# Minibinder mutants against the RecA-dependent nuclease Ref

The target was the recombination enhancement protein Ref, a RecA-dependent nuclease. Its site comprised a helix end bearing Y21, L22 and Q23, the adjoining G24 to P26 loop, and a helical surface that included F80, K85, L89, Q92 and L93.

Target sequence: MTKAEKAHLSRVAALGCVACYLQGTPGTPAEIHHPRAGRGKGQRASHMDGIPLCPAHHRGTHHPAVPSIHLAKLAFIERFGTEEKLLQLVQQLIDGSAAA

The starting design was a 68-residue minibinder that faced this site mainly with helices 2 and 3.

Starting sequence: QSFFTEEYLSTLSEEEVLQKMERILRTRRHFLRVVAGSMDPGWVEVILGNFRENFEKARRFYRRHFAQ

Predicted starting complex, target first:
Amino acid sequence: MTKAEKAHLSRVAALGCVACYLQGTPGTPAEIHHPRAGRGKGQRASHMDGIPLCPAHHRGTHHPAVPSIHLAKLAFIERFGTEEKLLQLVQQLIDGSAAA
Amino acid sequence: QSFFTEEYLSTLSEEEVLQKMERILRTRRHFLRVVAGSMDPGWVEVILGNFRENFEKARRFYRRHFAQ
Repeated sequence: MTKAEKAHLSRVAALGCVACYLQGTPGTPAEIHHPRAGRGKGQRASHMDGIPLCPAHHRGTHHPAVPSIHLAKLAFIERFGTEEKLLQLVQQLIDGSAAA
Repeated sequence: QSFFTEEYLSTLSEEEVLQKMERILRTRRHFLRVVAGSMDPGWVEVILGNFRENFEKARRFYRRHFAQ
């Protein structure tokens, strides 16, 4: 893993769950969701394609107001946008980060 | 936690509540500066509403429990 990839992952971790961010409660500790791995068990060659999601938004919960990308992908996309848009959003947020 | 409920907020100290409020304001400024201009206006309104709702929950809690 390159130095740039390590720095990117550190900034992604500091951002926290991007779904919680969009819900107005920023800073929730997150796991990394890899979009291509969503059809099964896959590995990313680049760590730049990970979306930070808390366990509830990533793997699921029983709370009806919290759609998870694994269990309720269409509802998740409807609320938070597509994986492609979320990756762009994450990149914008960490690139533009100065005081956040 | 992800939601600013009364139950969650009651676990925080006065300083922690103020820090949460300040974090929301900083995050909203950052969002407006770096993302909102390139995002669908309908989505921007939803997200700003979320920031406002959670800020107001924390502010009301602060006023009831710490400010007199």

All structures and outcomes described here were computed, and none was measured in an experiment.

## The binder's N-terminal loop and helix 2

The F4->N mutant was predicted to bind about as well as the starting design, which remained the running best. In the binder's N-terminal loop, F4 had rested against target T25, whereas asparagine only grazed it. That packing seemed dispensable, although new hydrogen bonds from binder H30 and the F31 backbone to target Y21 may have compensated.

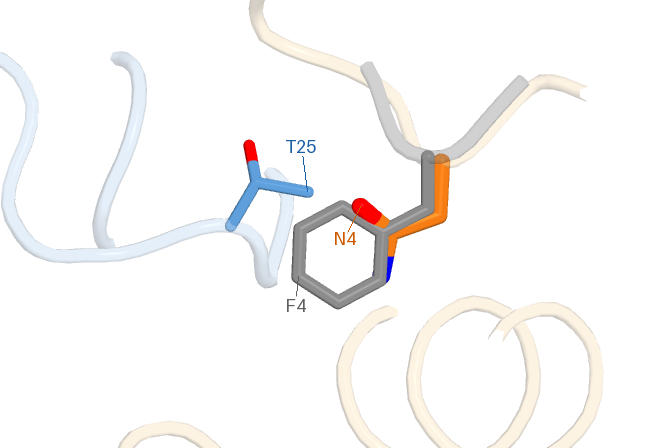
F4->N beside target T25, with the old side chain in gray, the new one in orange and the target in blue. In every panel, a dashed line is a polar contact in that particular model; the description keeps to bonds found in a majority of the models.

In silico, the affinity of S38->T was on par with the running best, and the mutation was not kept. S38 in binder helix 2 had hydrogen-bonded to target Q92, which threonine hardly reached. The bond apparently added little, as is common when water can satisfy both partners.

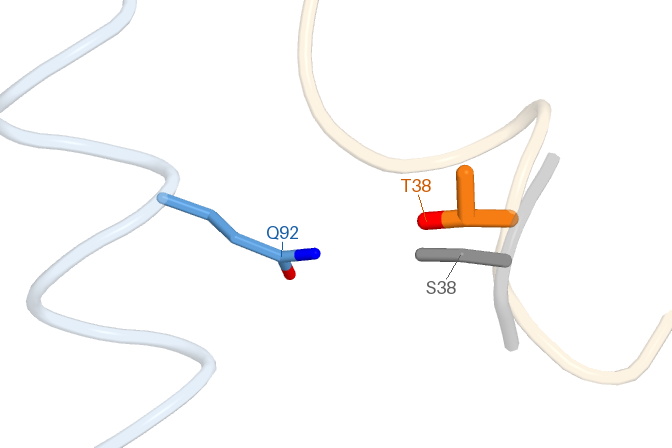
S38->T with target Q92.

When F31->I was made, predicted recognition of the target continued much as before, so F31 stayed. The ring in binder helix 2 had lain against target Y21, and isoleucine met both Y21 and L22 in a shifted pose. Binder I24, T27 and V34 gained packing while H30 lost its bonds to the target backbone. An aromatic ring did not appear essential here.

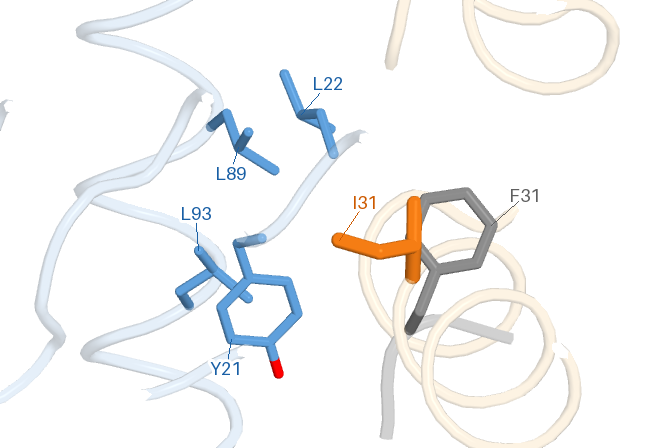
F31->I among target Y21, L22, L89 and L93.

## Binder helices 2 and 3 against target Y21 to P26

With I24->F and T27->F together, computed affinity fell far below that of the running best. Both original helix 2 residues had touched target P26, and T27 had also touched target Y21. The mutant could not be placed reliably. Two large rings may have crowded the target loop, but their effects were not separated.

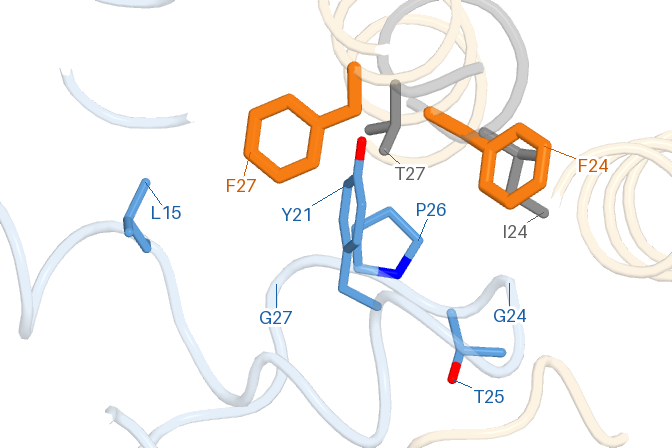
I24->F and T27->F near target Y21, G24, T25 and P26.

The mutant combining F3->R and F51->H was predicted to bind worse. Binder F3 had only brushed target Q23, T25 and V66, while F51 in helix 3 had leaned on target Y21 and G24. No dependable pose emerged. A more polar ring at position 51 was a plausible cause, though the arginine could have contributed.

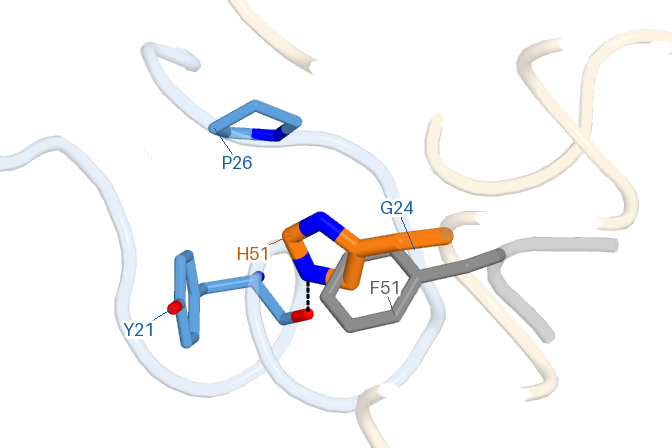
F51->H with target Y21, G24 and P26.

In silico, affinity with I47->L and N54->E declined steeply relative to the running best. In binder helix 3, I47 had contacted target L22, and N54 had bonded to the target Q23 backbone while touching G24. The new binding mode was uncertain. Leucine branches differently, and glutamate cannot donate a side-chain hydrogen bond, so either mutation could have been responsible.

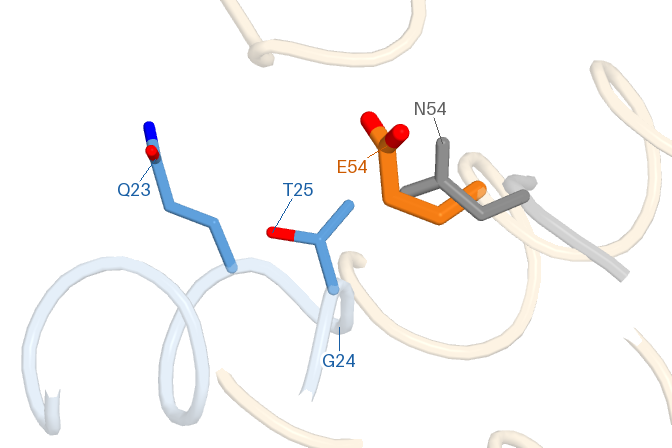
N54->E beside target Q23, G24 and T25.

When F31->S was made, predicted recognition deteriorated sharply. Serine removed the ring that had met target Y21, and the binder had no well-defined placement. Since isoleucine had been tolerated, binder position 31 probably needed hydrophobic bulk.

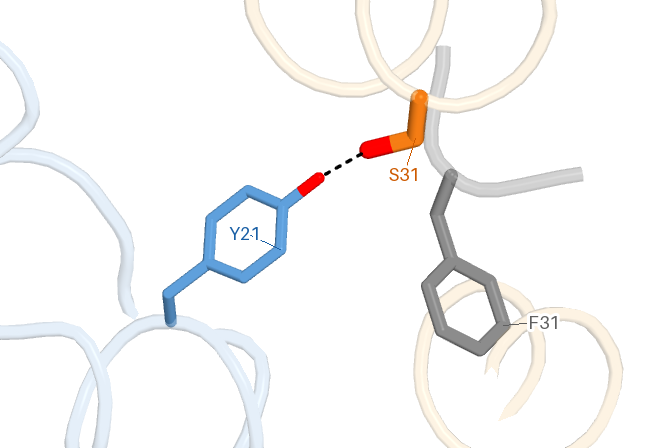
F31->S next to target Y21.

With R23->P, modelled affinity was greatly lowered relative to the running best. Binder R23 had sat against target P26, and the mutant gave no trustworthy pose. Proline lacks the backbone NH that a helix uses for hydrogen bonding, so it may have distorted helix 2.

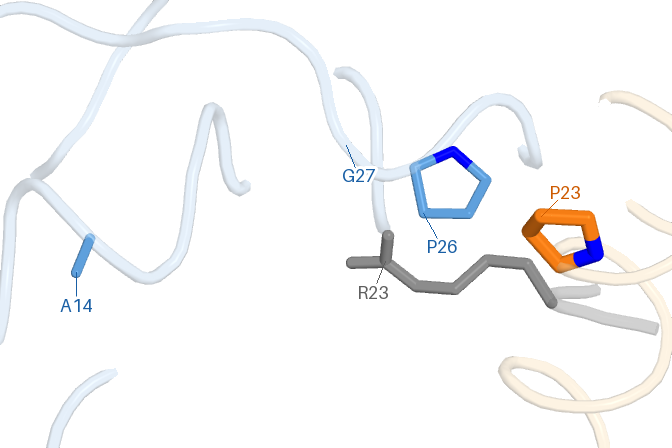
R23->P near target A14, P26 and G27.

The mutant carrying H30->W and I47->W was predicted to bind far worse. Binder H30 had lain along target L93, G96 and S97, bonding to the backbone there, and binder I47 had met target L22. The complex was left unresolved. Either tryptophan might have been too large for its place.

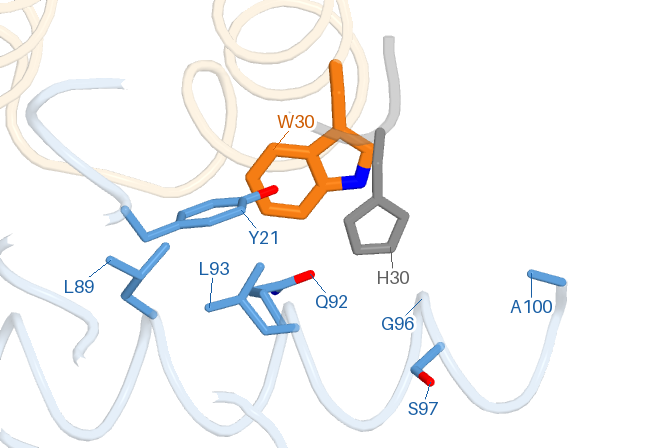
H30->W with nearby target residues, including Y21, L93, G96 and S97.

In silico, the affinity of F51->Q dropped far below the running best. Glutamine replaced the ring that had covered target Y21 and G24, and no convincing pose resulted. A flexible, polar side chain was probably a poor substitute for a flat, nonpolar face against tyrosine and glycine.

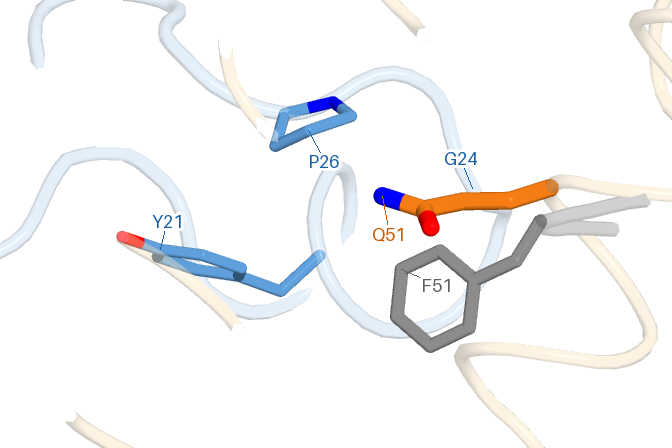
F51->Q facing target Y21, G24 and P26.

## The middle of binder helices 2 and 3

When H30->L was made, predicted recognition improved, and this mutant became the running best. Leucine kept the packing against target L93, G96 and S97 but gave up histidine's bonds to the backbone. Elsewhere, binder F31 lost contact with target Y21, and binder N54 traded a bond to the target Q23 backbone for one to T25. Nonpolar packing near L93 may have suited this pose, though those other adjustments could also have mattered.

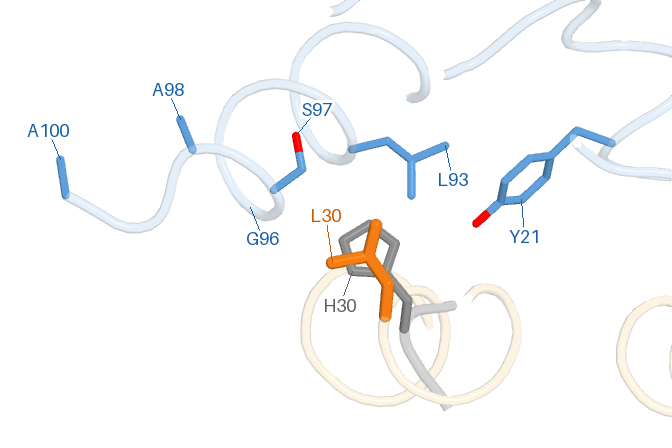
H30->L with target Y21, L93, G96 and S97.

With F51->W, computed affinity was much lower than that of the new running best. Tryptophan touched target Y21 and G24, as phenylalanine had, and added a hydrogen bond to the Y21 backbone. These contacts did not explain the loss.

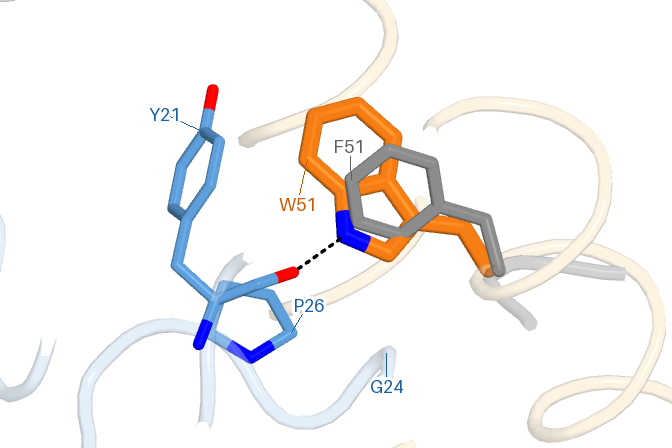
F51->W against target Y21, G24 and P26.

The I47->F mutant was predicted to bind far worse. Isoleucine had fitted against target L22, but with phenylalanine the binder's position became uncertain. This single mutation suggested that hydrophobicity alone was insufficient and that shape mattered, consistent with the double mutants containing leucine or tryptophan here.

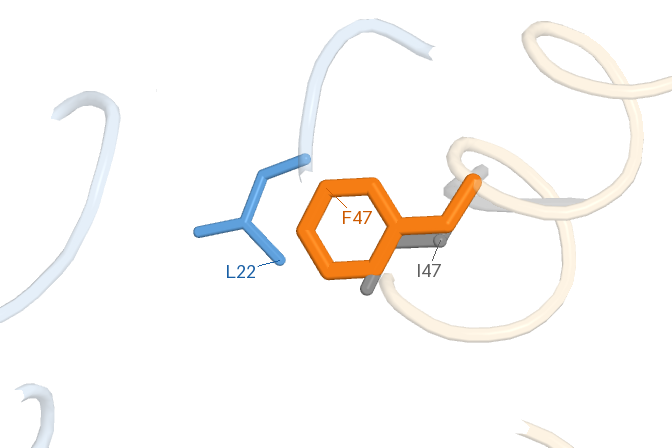
I47->F beside target L22.

## Binder helix 2 beside target P26

In silico, the affinity of I24->F declined severely relative to the running best. Binder I24 had contacted target P26, and the mutant had no reliable pose. The ring was probably too bulky beside the loop. It might have sufficed to undermine the earlier pairing with T27->F, whose own effect remained unknown.

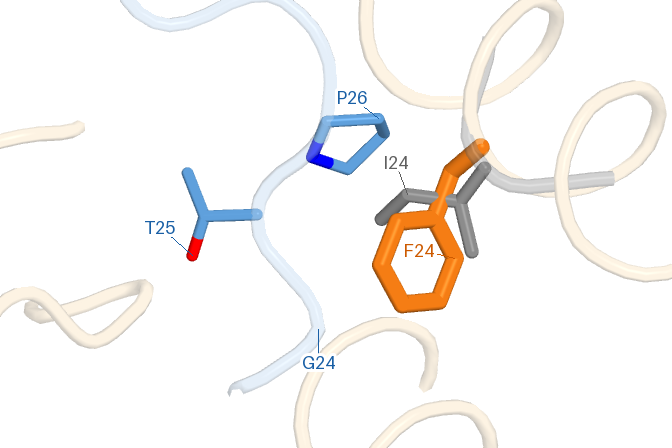
I24->F laid onto the earlier design's pose, with target G24, T25 and P26.

When I24->N was made, predicted recognition deteriorated. Asparagine exchanged packing against target P26 for a hydrogen bond to the target G24 backbone. Binder R23, F31 and F51 gained packing, but N54 lost its bonds to target G24 and T25. A moderately sized nonpolar residue seemed the better fit at binder position 24.

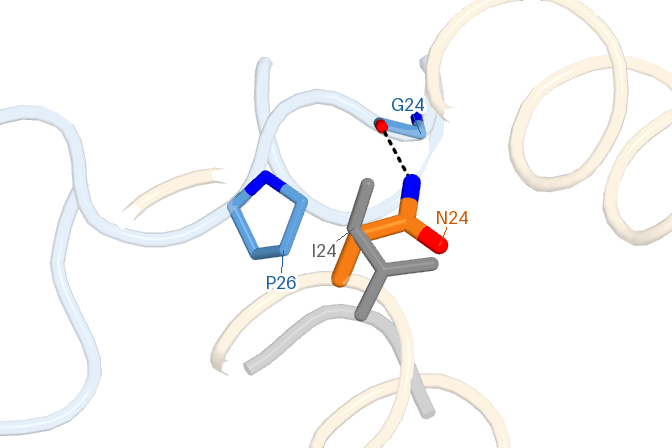
I24->N with target G24 and P26.

With R23->Q, modelled affinity was raised, and the mutation joined H30->L in the running best. Binder R23 had been touching target P26 and bonding to the A14 backbone, and glutamine kept only the P26 contact. Binder N54 also regained its bond to the target Q23 backbone. A shorter, neutral residue that still favors a helix may have sat more comfortably by the loop.

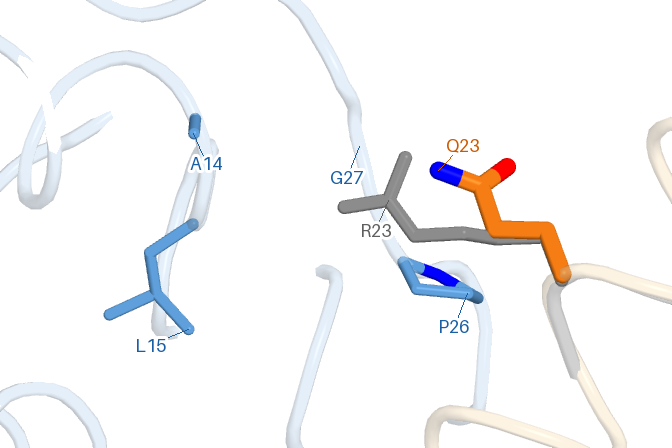
R23->Q among target A14, L15, P26 and G27.

## Binder position 30 and the ends of helix 3

The mutant combining L30->H and N54->S was predicted to bind better and became the running best. In a shifted pose, the restored histidine touched and hydrogen-bonded to target Y21, whereas leucine had met L93 and S97. Binder S54 kept the bond to the target Q23 backbone but not asparagine's bonds to G24 and T25. Binder I24 moved from target P26 to G24, and binder T27 gained a bond to the G24 backbone. The smaller serine may have allowed this reseating, but neither mutation was tested alone in this background.

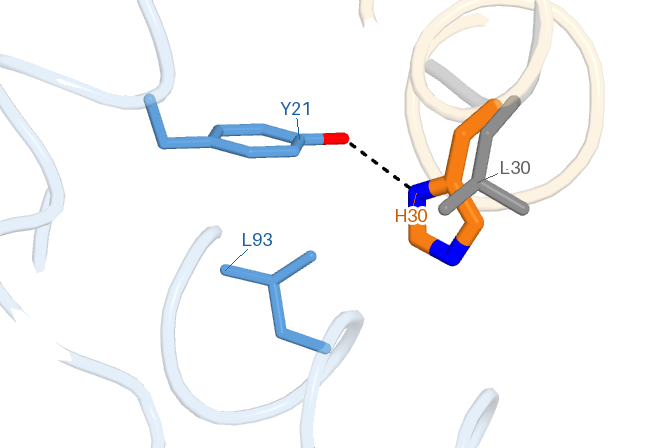
L30->H with target Y21 and L93, the old binder laid onto the new pose.

In silico, affinity with H30->Y and W43->E declined relative to the running best. The pose shifted, and binder position 30 left target Y21 for L93, G96 and S97. Binder W43 had nestled against target L22, K85 and L89 and bonded to the F80 backbone, whereas glutamate made only a salt bridge with K85. Losing that broad packing was a plausible cost, but it could not be separated from the tyrosine's effect.

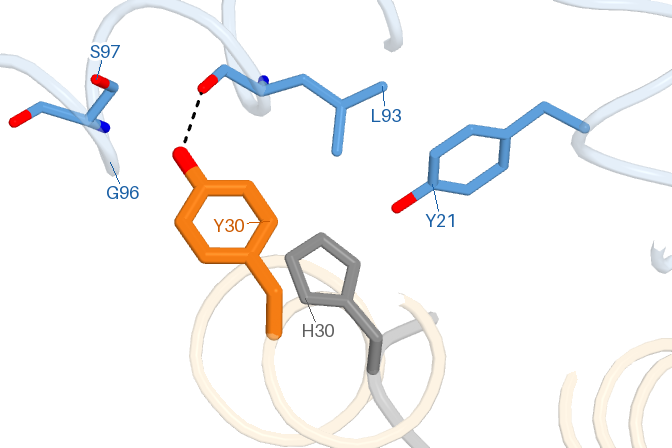
H30->Y near target Y21, L93, G96 and S97.

When G42->E was made, predicted recognition was essentially unaltered, and the mutation was not carried forward. Neither residue at this helix 3 position made a lasting contact with the target. Binder D40 gained a salt bridge with target K85, without evident benefit.

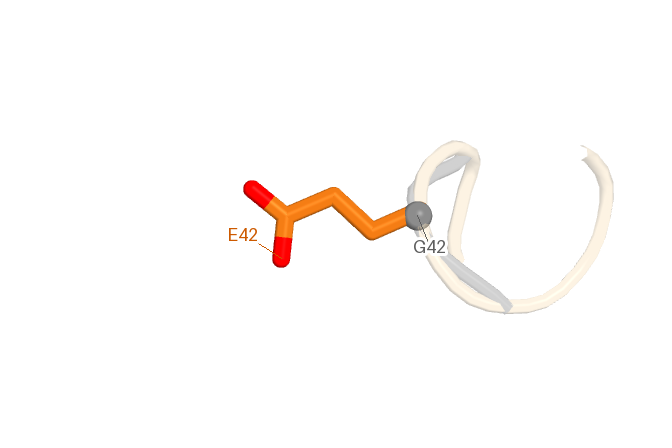
G42->E, with no target residue close enough to be drawn.

## The interface as a whole

The best design overall was the one produced by L30->H with N54->S. Because position 30 had returned to histidine, it differed from the start only by R23->Q and N54->S. It was predicted to bind far better than the start, and its interface was modelled with confidence.

Final sequence: QSFFTEEYLSTLSEEEVLQKMEQILRTRRHFLRVVAGSMDPGWVEVILGNFRESFEKARRFYRRHFAQ

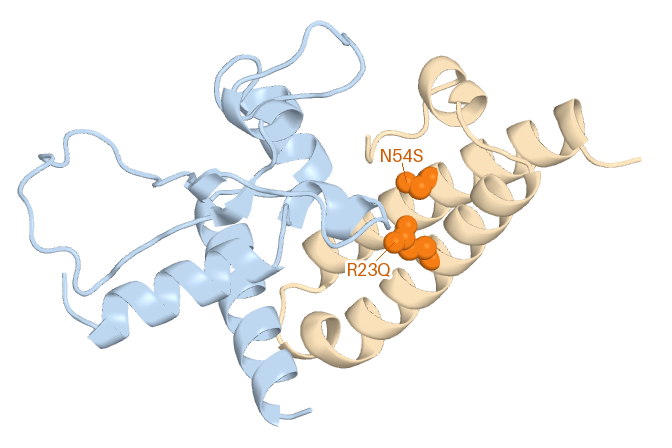
The final complex, with the target in pale blue, the binder in pale orange and the side chains that differ from the start as orange spheres.

The predictions favored closely fitted nonpolar side chains around target Y21, L22 and the G24 to P26 loop. On the binder, that meant isoleucine at 24 and 47, phenylalanine at 51, and phenylalanine or isoleucine at 31. Binder T27 and W43 also made broad contacts, although each was changed only in a double mutant.

Around this core, the favored binder residues were polar: glutamine at 23, and histidine at 30 together with serine at 54, the latter pair bonding to target Y21 and the target Q23 backbone respectively. Leucine had been preferred at 30 while binder R23 and N54 were present. Binder positions 4, 38 and 42 tolerated the substitutions tried.

The predictions argued against proline at binder position 23, larger aromatic residues at 24, 47 or 51, and polar replacements at 24, 31 or 51. An added hydrogen bond or salt bridge was not by itself a sign of better predicted binding.